The starting design is an antibody Fv that sits across helices and loops of its target, an AsnC/Lrp ligand binding domain-containing transcription regulator.

Target: MIRGFYTDLDPVAVGLPLQAMIAVNLQSSARGRIRNFIQQIRRKPQVMDVYFLAGPDDFILHVAARDTEDLRSFVVENLNADADVAGTQTSLIFEHLRGAAPL

Starting design: VH: EVQLVQSGAEVKKPGASVKVSCKASGYRIIFSYIHWVRQAPGQGLEWIGGITPFNGKAVYRRKFQGRVTMTADTSTSTVYMELSSLRSEDTAVYYCAREHLAGLFDVWGQGTLVTVSS VL: DVQVTQSPSSLSASVGDRVTITCRSSQSLDDEDGFNSLSWYLHKPGKAPQLLIYEVSERASGVPDRFSGSGSGTDFTLTISSLQPEDFATYYCMQLDGDTPTFGQGTKVEIK

Folding the sequences together gives this model.
């Protein structure tokens, strides 16, 4: 995976101590534009990973932020303000551990 | 109304350095990338590099690697480009540009003329 | 790096003419999800560049509908359907599919 302006950095080491998973659901009318949405959102600097899901949510964003205000502003300005977004659910990550047997 | 306002024109001698500022208003710079593009007299647009203000990471065109440094001060909503070891061929108008939606530069600064003369 | 090459380098035209400018990339700009970062800019002396078209064919806000973009793969076109006096400028295509944006060399549109 080639990451232009973003490399696989430790977010805490670069002043980004908060991480979250944001479950996102799109409006039914927007589902035909889901590819464009993914391409735009995955390129936002705060977005570490995007998981496109088969379950009740359309996708999950793994994001990093400097503090809770930055995280809240990201959700409001980049997700909730988007007319194609039906809803979001944010879960803070208290700890992220890599698996011992990397694939 | 999103705006990028750049610092004023500079006249420098060969071998000197120049630092150009780009102040953003109307949005939070941590939500975008900032690029620097120049145009020398009689030439086309040339990308120099870009910075991610969110994490401070910068990427530079190979031609400028070692002579350019880009930094961001999110508290003042300002991005800087410093170009060192100036040569006469560095005479150009330098622009900052915002990549807010991926793949496009939607807002540009007014440009900063840097003149390098003996 | 992906290179983009414009044609022609310059052209002369009259008000009301249909103008076509092409941009060719050294490799396909289409990704498997249908995203294509090809964009077009207008540049006049003494002014900042102005975004006209993004994602091949989407007009930027405030851009008149006489400007249109088309293409796919390696071949892209900017069309001005009826040239106006304010359209005499230099036009650039740009790709940003990867780490390094690259501009075409520019096409100068001059009054005949």
């Amino acid at each position: 995976m080639i990451r232009g302006f973003y490399t696989d950095l430790d977010p805490v080491a670069v002043g980004l101590p908060l991480q979250a998973m944001i479950a996102v659901n799109l409006q039914s009318s927007a589902r035909g534009r889901i590819r464009n949405f993914i391409q735009q959102i995955r390129r936002k600097p705060q977005v570490m990973d995007v998981y496109f899901l088969a379950g009740p949510d359309d996708f999950i964003l793994h994001v990093a932020a400097r503090d809770t205000e930055d995280l809240r502003s990201f959700v409001v300005e980049n997700l909730n303000a988007d007319a194609d977004v039906a809803g979001t659910q944010t879960s803070l990550i208290f700890e992220h551990l890599r698996g011992a047997a990397p694939l | 109304e999103v705006q990028l306002v750049q610092s004023g024109a500079e006249v420098k001698k060969p071998g000197a350095s120049v630092k150009v500022s780009c102040k953003a208003s109307g949005y939070r710079i941590i939500f975008s990338y900032i690029h620097w593009v120049r145009q020398a007299p009689g030439q086309g647009l040339e990308w120099i590099g870009g910075i991610t203000p969110f994490n401070g990471k910068a990427v530079y065109r190979r031609k400028f690697q070692g002579r350019v440094t880009m930094t961001a001060d999110t508290s003042t909503s300002t991005v800087y480009m410093e170009l060192s070891s100036l040569r006469s061929e560095d005479t150009a108008v330098y622009y900052c540009a915002r990549e807010h939606l991926a793949g496009l530069f939607d807002v540009w600064g007014q440009g900063t003329l840097v003149t390098v003369s003996s | 790096d992906v290179q983009v090459t414009q044609s022609p380098s310059s052209l002369s035209a009259s008000v009301g003419d249909r103008v076509t400018i092409t941009c060719r990339s050294s490799q396909s700009l289409d990704d498997e999800d249908g995203f294509n970062s090809l964009s077009w800019y207008l540049h006049k002396p003494g002014k900042a560049p102005q975004l006209l078209i993004y994602e091949v064919s989407e007009r930027a806000s405030g851009v008149p509908d006489r400007f249109s973009g088309s293409g796919s793969g390696t071949d892209f076109t900017l069309t001005i359907s009826s040239l106006q006096p304010e359209d005499f400028a230099t036009y650039y295509c740009m790709q940003l599919d990867g780490d390094t944006p690259t501009f075409g060399q520019g096409t100068k549109v001059e009054i005949k």

Numbering runs sequentially along each chain. The heavy chain makes most of the contacts: CDR-H1 lies against target D70, S73 and E77, CDR-H2 covers target P45, and CDR-H3 meets target Q40 and R43. The light chain reaches target R35, Q39 and Q40.

All structures and outcomes here come from computation, with nothing measured by experiment. Each mutant is built on and compared with the reference, the best design so far.

Problem: What is the expected effect of heavy Y33W + H35E on binding?

Solution: It is expected to diminish binding. Both original residues pack against target F5, and heavy Y33 also touches target P45 and hydrogen-bonds to the target R43 backbone. The mutant has no reliable pose. Losing the hydroxyl or placing a charge beside an aromatic ring could be responsible. The starting design remains the reference.

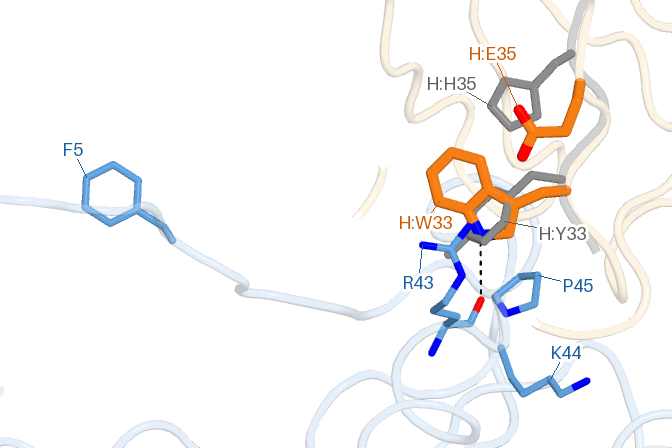
Heavy Y33W + H35E near target F5, R43 and P45, with old side chains gray, new ones orange and target residues blue. Dashes in these pictures mark polar contacts in a single prediction; a bond that most other predictions lack is treated as absent in the text.

Problem: Is heavy T52I + light D33I a gain or a loss for binding?

Solution: A predicted loss. Heavy T52 rests on target P45, while light D33 lies against target R35 and hydrogen-bonds to target Q39. The new contacts are uncertain, but an isoleucine side chain can neither make that bond nor complement arginine's charge.

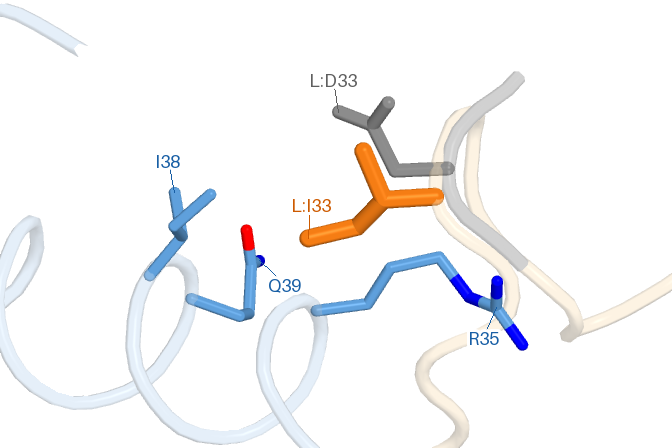
Light D33I beside target R35, I38 and Q39.

Problem: Does heavy R28S + I29F + S32H + A102G sacrifice binding strength?

Solution: Yes, predicted strength falls. Heavy R28 forms a salt bridge with target D70 and heavy A102 touches target R43, whereas the other two positions have little contact. Removing the charge and the methyl group may matter, though without a dependable model the cause stays open.

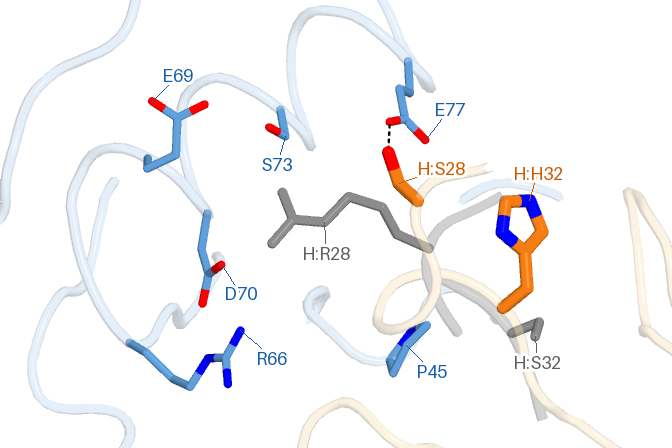
Heavy R28S + S32H with target P45, D70, S73 and E77.

Problem: How should heavy A102T + light F35E affect binding?

Solution: Weaker binding is expected. The heavy A102 backbone bonds to target Q40, and light F35 lies on neighbouring target Q39. The mutant cannot be placed confidently. Trading a ring for a carboxylate plausibly costs packing on this helix.

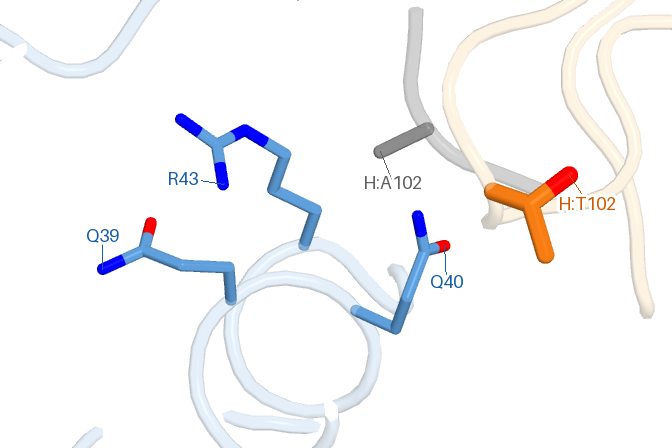
Heavy A102T, overlaid on the reference pose, near target Q39, Q40 and R43.

Problem: Would you call heavy H100T + A102H a gain or a loss?

Solution: Seemingly a loss, as modelled. The original residues use their backbones to bond to target K44 and Q40, respectively. Changing both side chains might reshape CDR-H3, but no trustworthy pose is available to confirm it.

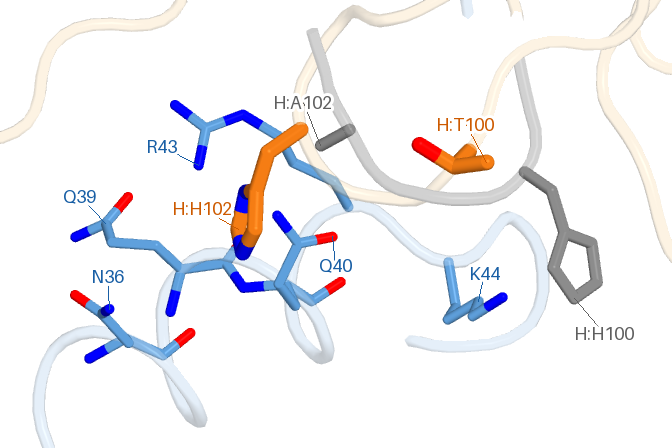
Heavy H100T + A102H, overlaid on the reference pose, near target Q40, R43 and K44.

Problem: Does heavy I30L + Y33E cost binding strength?

Solution: Yes, by prediction. Heavy I30 fits against target R66 and D70, and leucine changes its branching. Glutamate removes the heavy Y33 ring from target F5 and P45. Lost packing is a reasonable guess, since the new arrangement is unresolved.

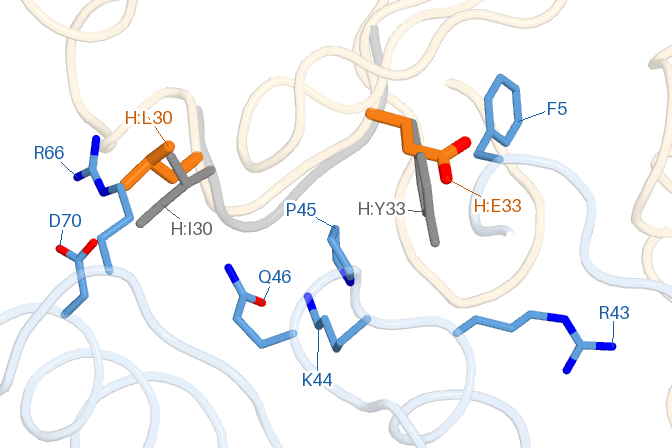
Heavy I30L + Y33E, overlaid on the reference pose, with target F5, P45, R66 and D70.

Problem: What should heavy S32L + Y33D + G50I + L101Y do to binding?

Solution: Binding is expected to weaken. The heavy Y33 ring disappears again, while bulk is added at heavy S32, G50 and L101, near target P45, F5 and Q40, respectively. Either lost contact or crowding could explain why no clear pose emerges.

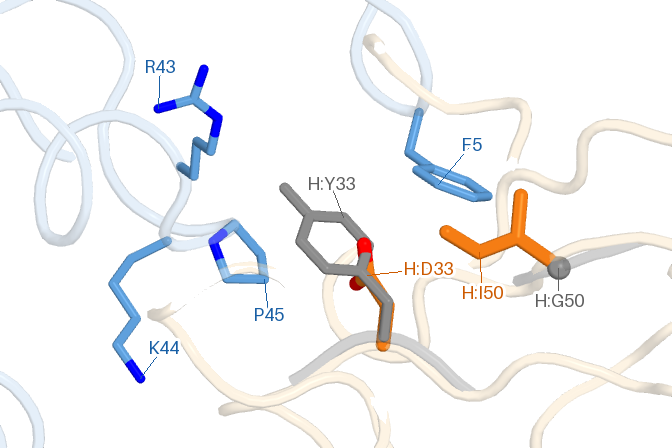
Heavy Y33D + G50I, overlaid on the reference pose, near target F5, R43 and P45.

Problem: Is heavy R28P + Y33W + N55H + light E55D a gain or a loss?

Solution: A computed loss. Proline cannot keep the salt bridge to target D70, tryptophan lacks tyrosine's hydroxyl, and aspartate may fall short of target Q40, which light E55 reaches. These remain inferences, as the mutant's placement is doubtful.

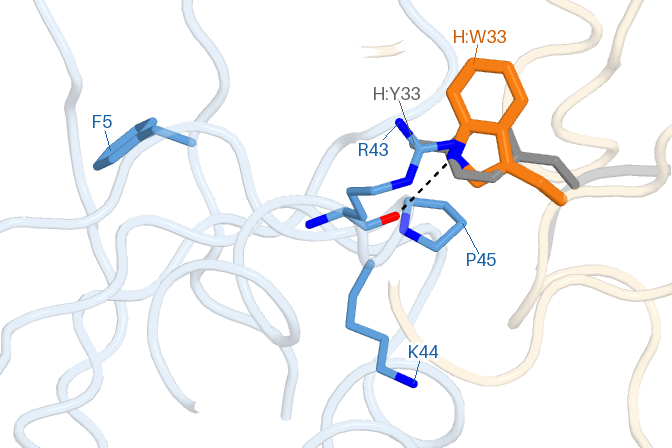
Heavy Y33W beside target F5, R43, K44 and P45.

Problem: Does heavy F31N + K57R + H100T + light F35V give up binding strength?

Solution: Yes, modelled strength drops. Two rings vanish together: heavy F31 from target Q46, S73, F74 and E77, and light F35 from target Q39. With CDR-H3 also altered and no convincing pose, no single substitution can be blamed.

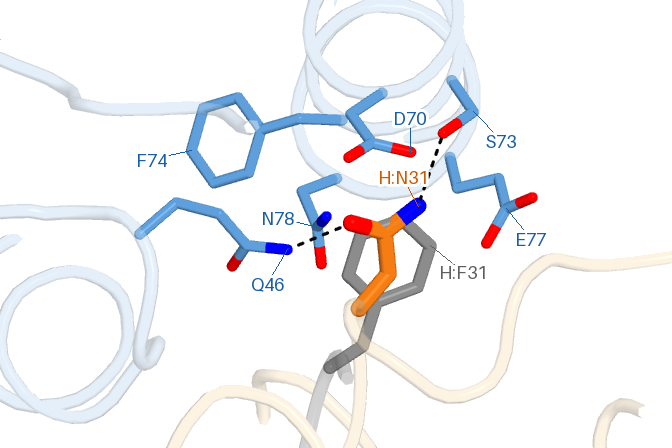
Heavy F31N among target Q46, S73, F74 and E77.

Problem: What effect do you expect from heavy R28N + K57R + A102G + light F35V?

Solution: The prediction is diminished binding. The mutant gives up the charge facing target D70 and trims side chains that touch target R43 and Q39. Whether anything replaces those contacts cannot be reliably seen.

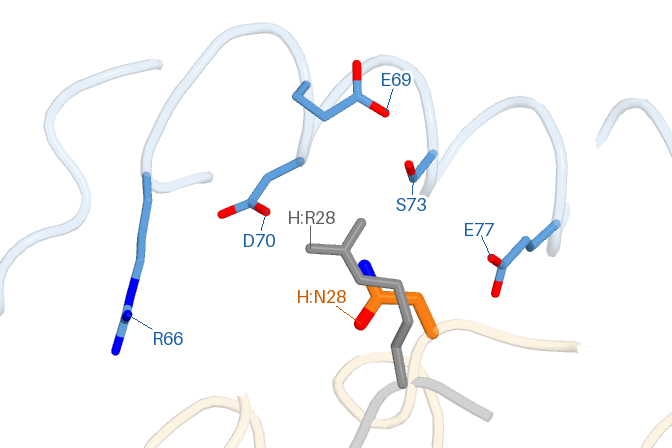
Heavy R28N near target D70, S73 and E77.

Problem: Does heavy I51Y + F54I come out as a gain or a loss?

Solution: A loss, in the model. Heavy F54 spans target L16, P45, Q46 and A65, a largely nonpolar patch, while heavy I51 only grazes target F5. The mutant's fit is uncertain, but isoleucine may cover that patch less well than a flat ring.

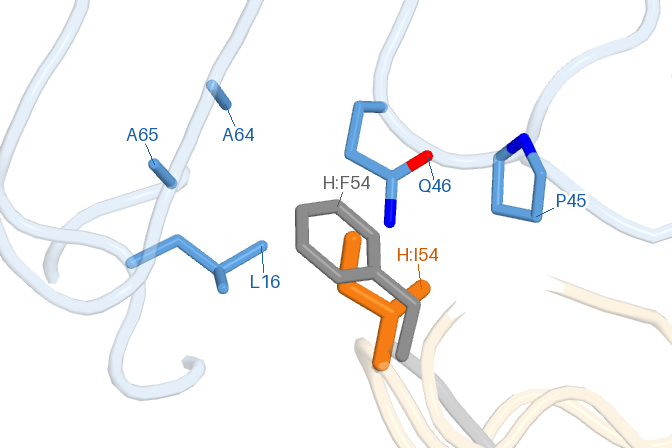
Heavy F54I, overlaid on the reference pose, against target L16, P45, Q46 and A65.

Problem: Does heavy F31N + A102H sacrifice binding strength?

Solution: No, predicted strength improves greatly, and this mutant becomes the reference. Where heavy F31 only packed, asparagine hydrogen-bonds to target Q46, S73, E77 and N78. Its amide both donates and accepts, which appears to suit this polar site. Heavy H102 exchanges alanine's contacts with target Q40 and R43 for a bond to target D82.

The pose also shifts: heavy E99 gains a salt bridge with target R43, while heavy Y33 leaves target P45 and heavy T74 loses target R66. Both substitutions appeared earlier in losing combinations, so their value seems to depend on what accompanies them.

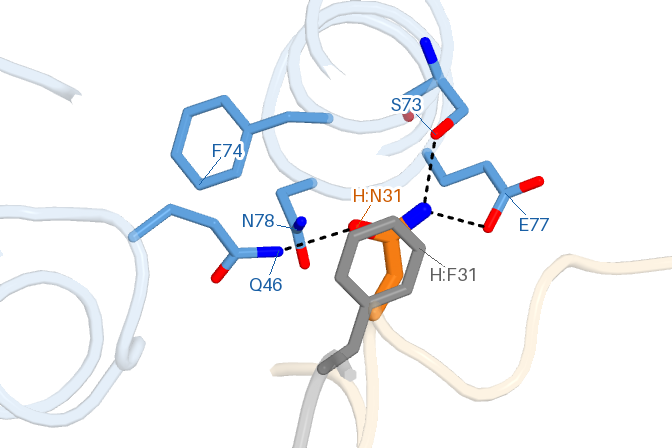
Heavy F31N with target Q46, S73, E77 and N78.

Problem: What is the expected effect of heavy H102P + light F35L?

Solution: Binding is expected to fall sharply, so neither is kept. Proline cannot reproduce histidine's bond to target D82 and restricts the backbone. Leucine replaces a ring that now lies on target N36, Q39 and Q40. No credible pose separates these possible costs.

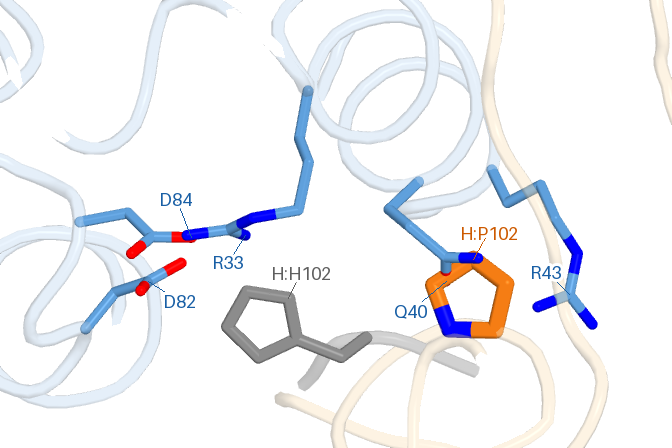
Heavy H102P, overlaid on the reference pose, near target Q40, D82 and D84.

Problem: Is heavy N31L + Y33F + T52V + light G98A a gain or a loss?

Solution: A large predicted loss. Leucine cannot sustain the heavy N31 hydrogen bonds, and phenylalanine has no hydroxyl for the target R43 backbone. The other changes fall beside target P45 and R43. Stripping polar groups is a likely cause, although the resulting complex is poorly defined.

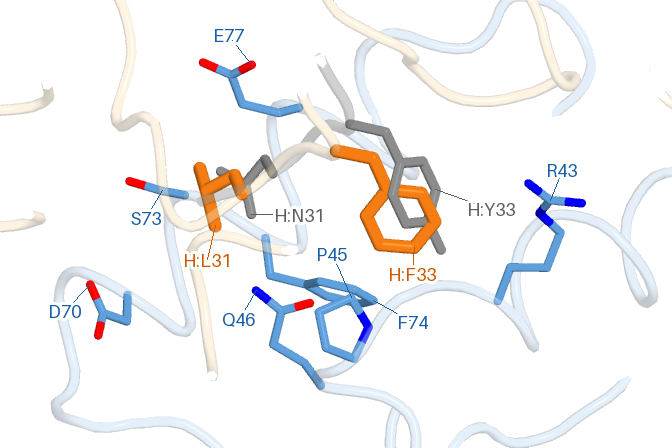
Heavy N31L + Y33F with target R43, Q46, S73 and E77.

Problem: Does heavy Y27R + light F35Y cost binding strength?

Solution: Yes, a great deal, as computed. Heavy Y27 merely brushes target E77, and light F35Y adds only a hydroxyl near target N36, Q39 and Q40. The mutant finds no firm placement, and the old contacts do not explain so large a drop.

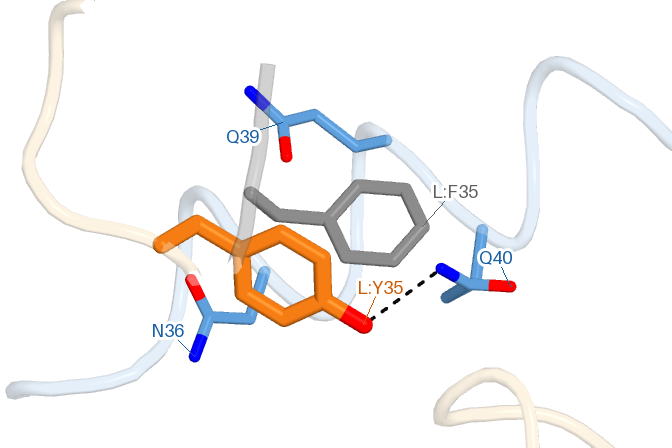
Light F35Y beside target N36, Q39 and Q40.

Problem: How should heavy R28N + light F35V affect binding?

Solution: The pair is expected to enhance binding and is carried into the new reference. Heavy R28 forms salt bridges with target E69 and D70 but sits close to the positive target R66. Neutral asparagine presumably relieves that repulsion, while bonding to target D70 and S73 and keeping the backbone bond to target E77.

Light V35 retains contact with target N36 and Q39 and trades target Q40 for R35. New backbone bonds link heavy N31 to target K44 and light N36 to target N36. The same pair lost on the starting design alongside heavy K57R + A102G, again suggesting that context matters.

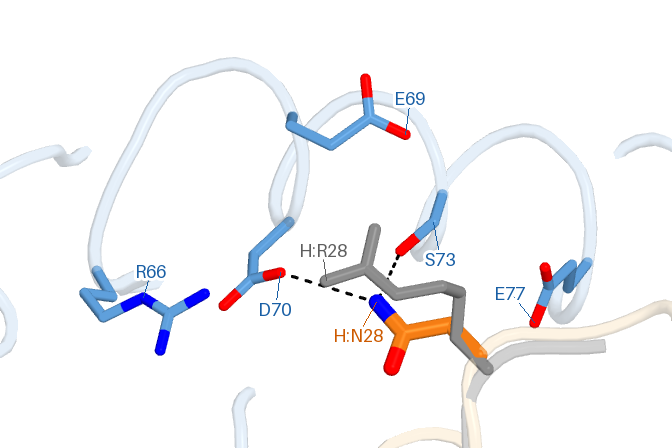
Heavy R28N among target R66, E69, D70 and S73.

Problem: Would you call heavy F54E + N55W a gain or a loss?

Solution: A large loss is predicted, and the reference stands. Heavy F54 covers target L16, P45 and Q46, where burying a carboxylate is probably costly. Tryptophan also adds bulk where heavy N55 hardly reaches target P45. The new contacts cannot be established.

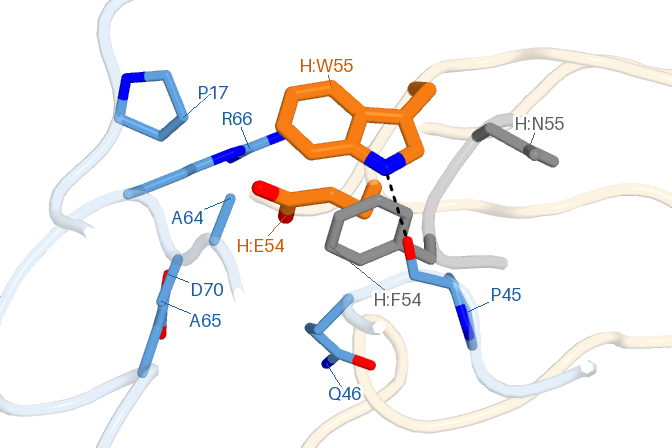
Heavy F54E + N55W near target P45, Q46, A65 and R66.

Problem: Does heavy S32F + G103V + light L29I + S37Y sacrifice binding strength?

Solution: No, predicted strength improves, and all four join the reference. None of the original residues holds a steady target contact. Now heavy F32 rests against target E77 and heavy V103 against target Q40. Light Y37 packs along target N36 and Q40, hydrogen-bonding to the former's backbone and to the latter. Light I29 still makes no steady contact.

Heavy L101 also gains target F37 and I41, although heavy H100 loses its bonds to target K44 and E77. Filling unused space at the interface plausibly explains the gain, but the credit belongs to the group.

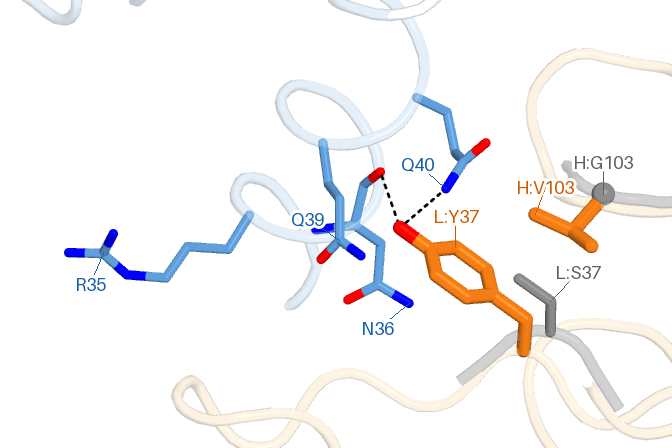
Light S37Y + heavy G103V with target N36, Q39 and Q40.

This last mutant is the best design overall and is predicted to bind far better than the start. It carries heavy R28N + F31N + S32F + A102H + G103V and light L29I + F35V + S37Y.

Final design: VH: EVQLVQSGAEVKKPGASVKVSCKASGYNIINFYIHWVRQAPGQGLEWIGGITPFNGKAVYRRKFQGRVTMTADTSTSTVYMELSSLRSEDTAVYYCAREHLHVLFDVWGQGTLVTVSS VL: DVQVTQSPSSLSASVGDRVTITCRSSQSIDDEDGVNYLSWYLHKPGKAPQLLIYEVSERASGVPDRFSGSGSGTDFTLTISSLQPEDFATYYCMQLDGDTPTFGQGTKVEIK

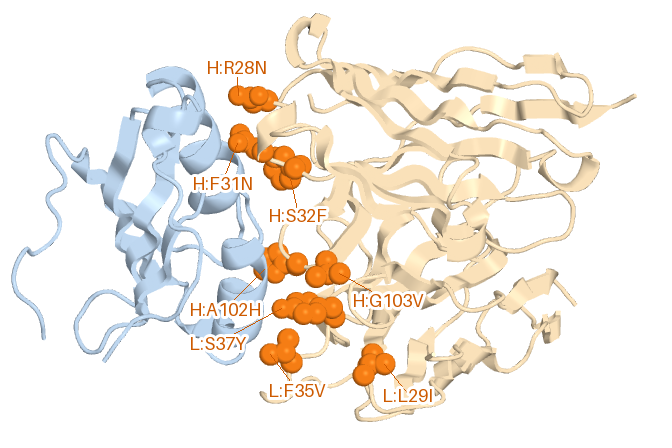
The final complex, with the target pale blue, the binder pale orange and side chains that differ from the start as orange spheres.

The predictions favor neutral hydrogen-bonding side chains on this target's polar face: asparagine at heavy 28 for target D70 and S73, asparagine at heavy 31 for target Q46, S73 and E77, and histidine at heavy 102 for target D82. Along the target helix from R35 to I41, they favor close packing by heavy L101 and V103 and light V35 and Y37. Aromatic residues complete the interface, with heavy F32 on target E77, heavy Y33 bonding to the target R43 backbone, and heavy F54 over target L16 and P45.

They disfavor replacing heavy Y33 or F54, putting leucine at heavy 31, and putting proline at heavy 102. Since every substitution came with others, these preferences are best applied as combinations.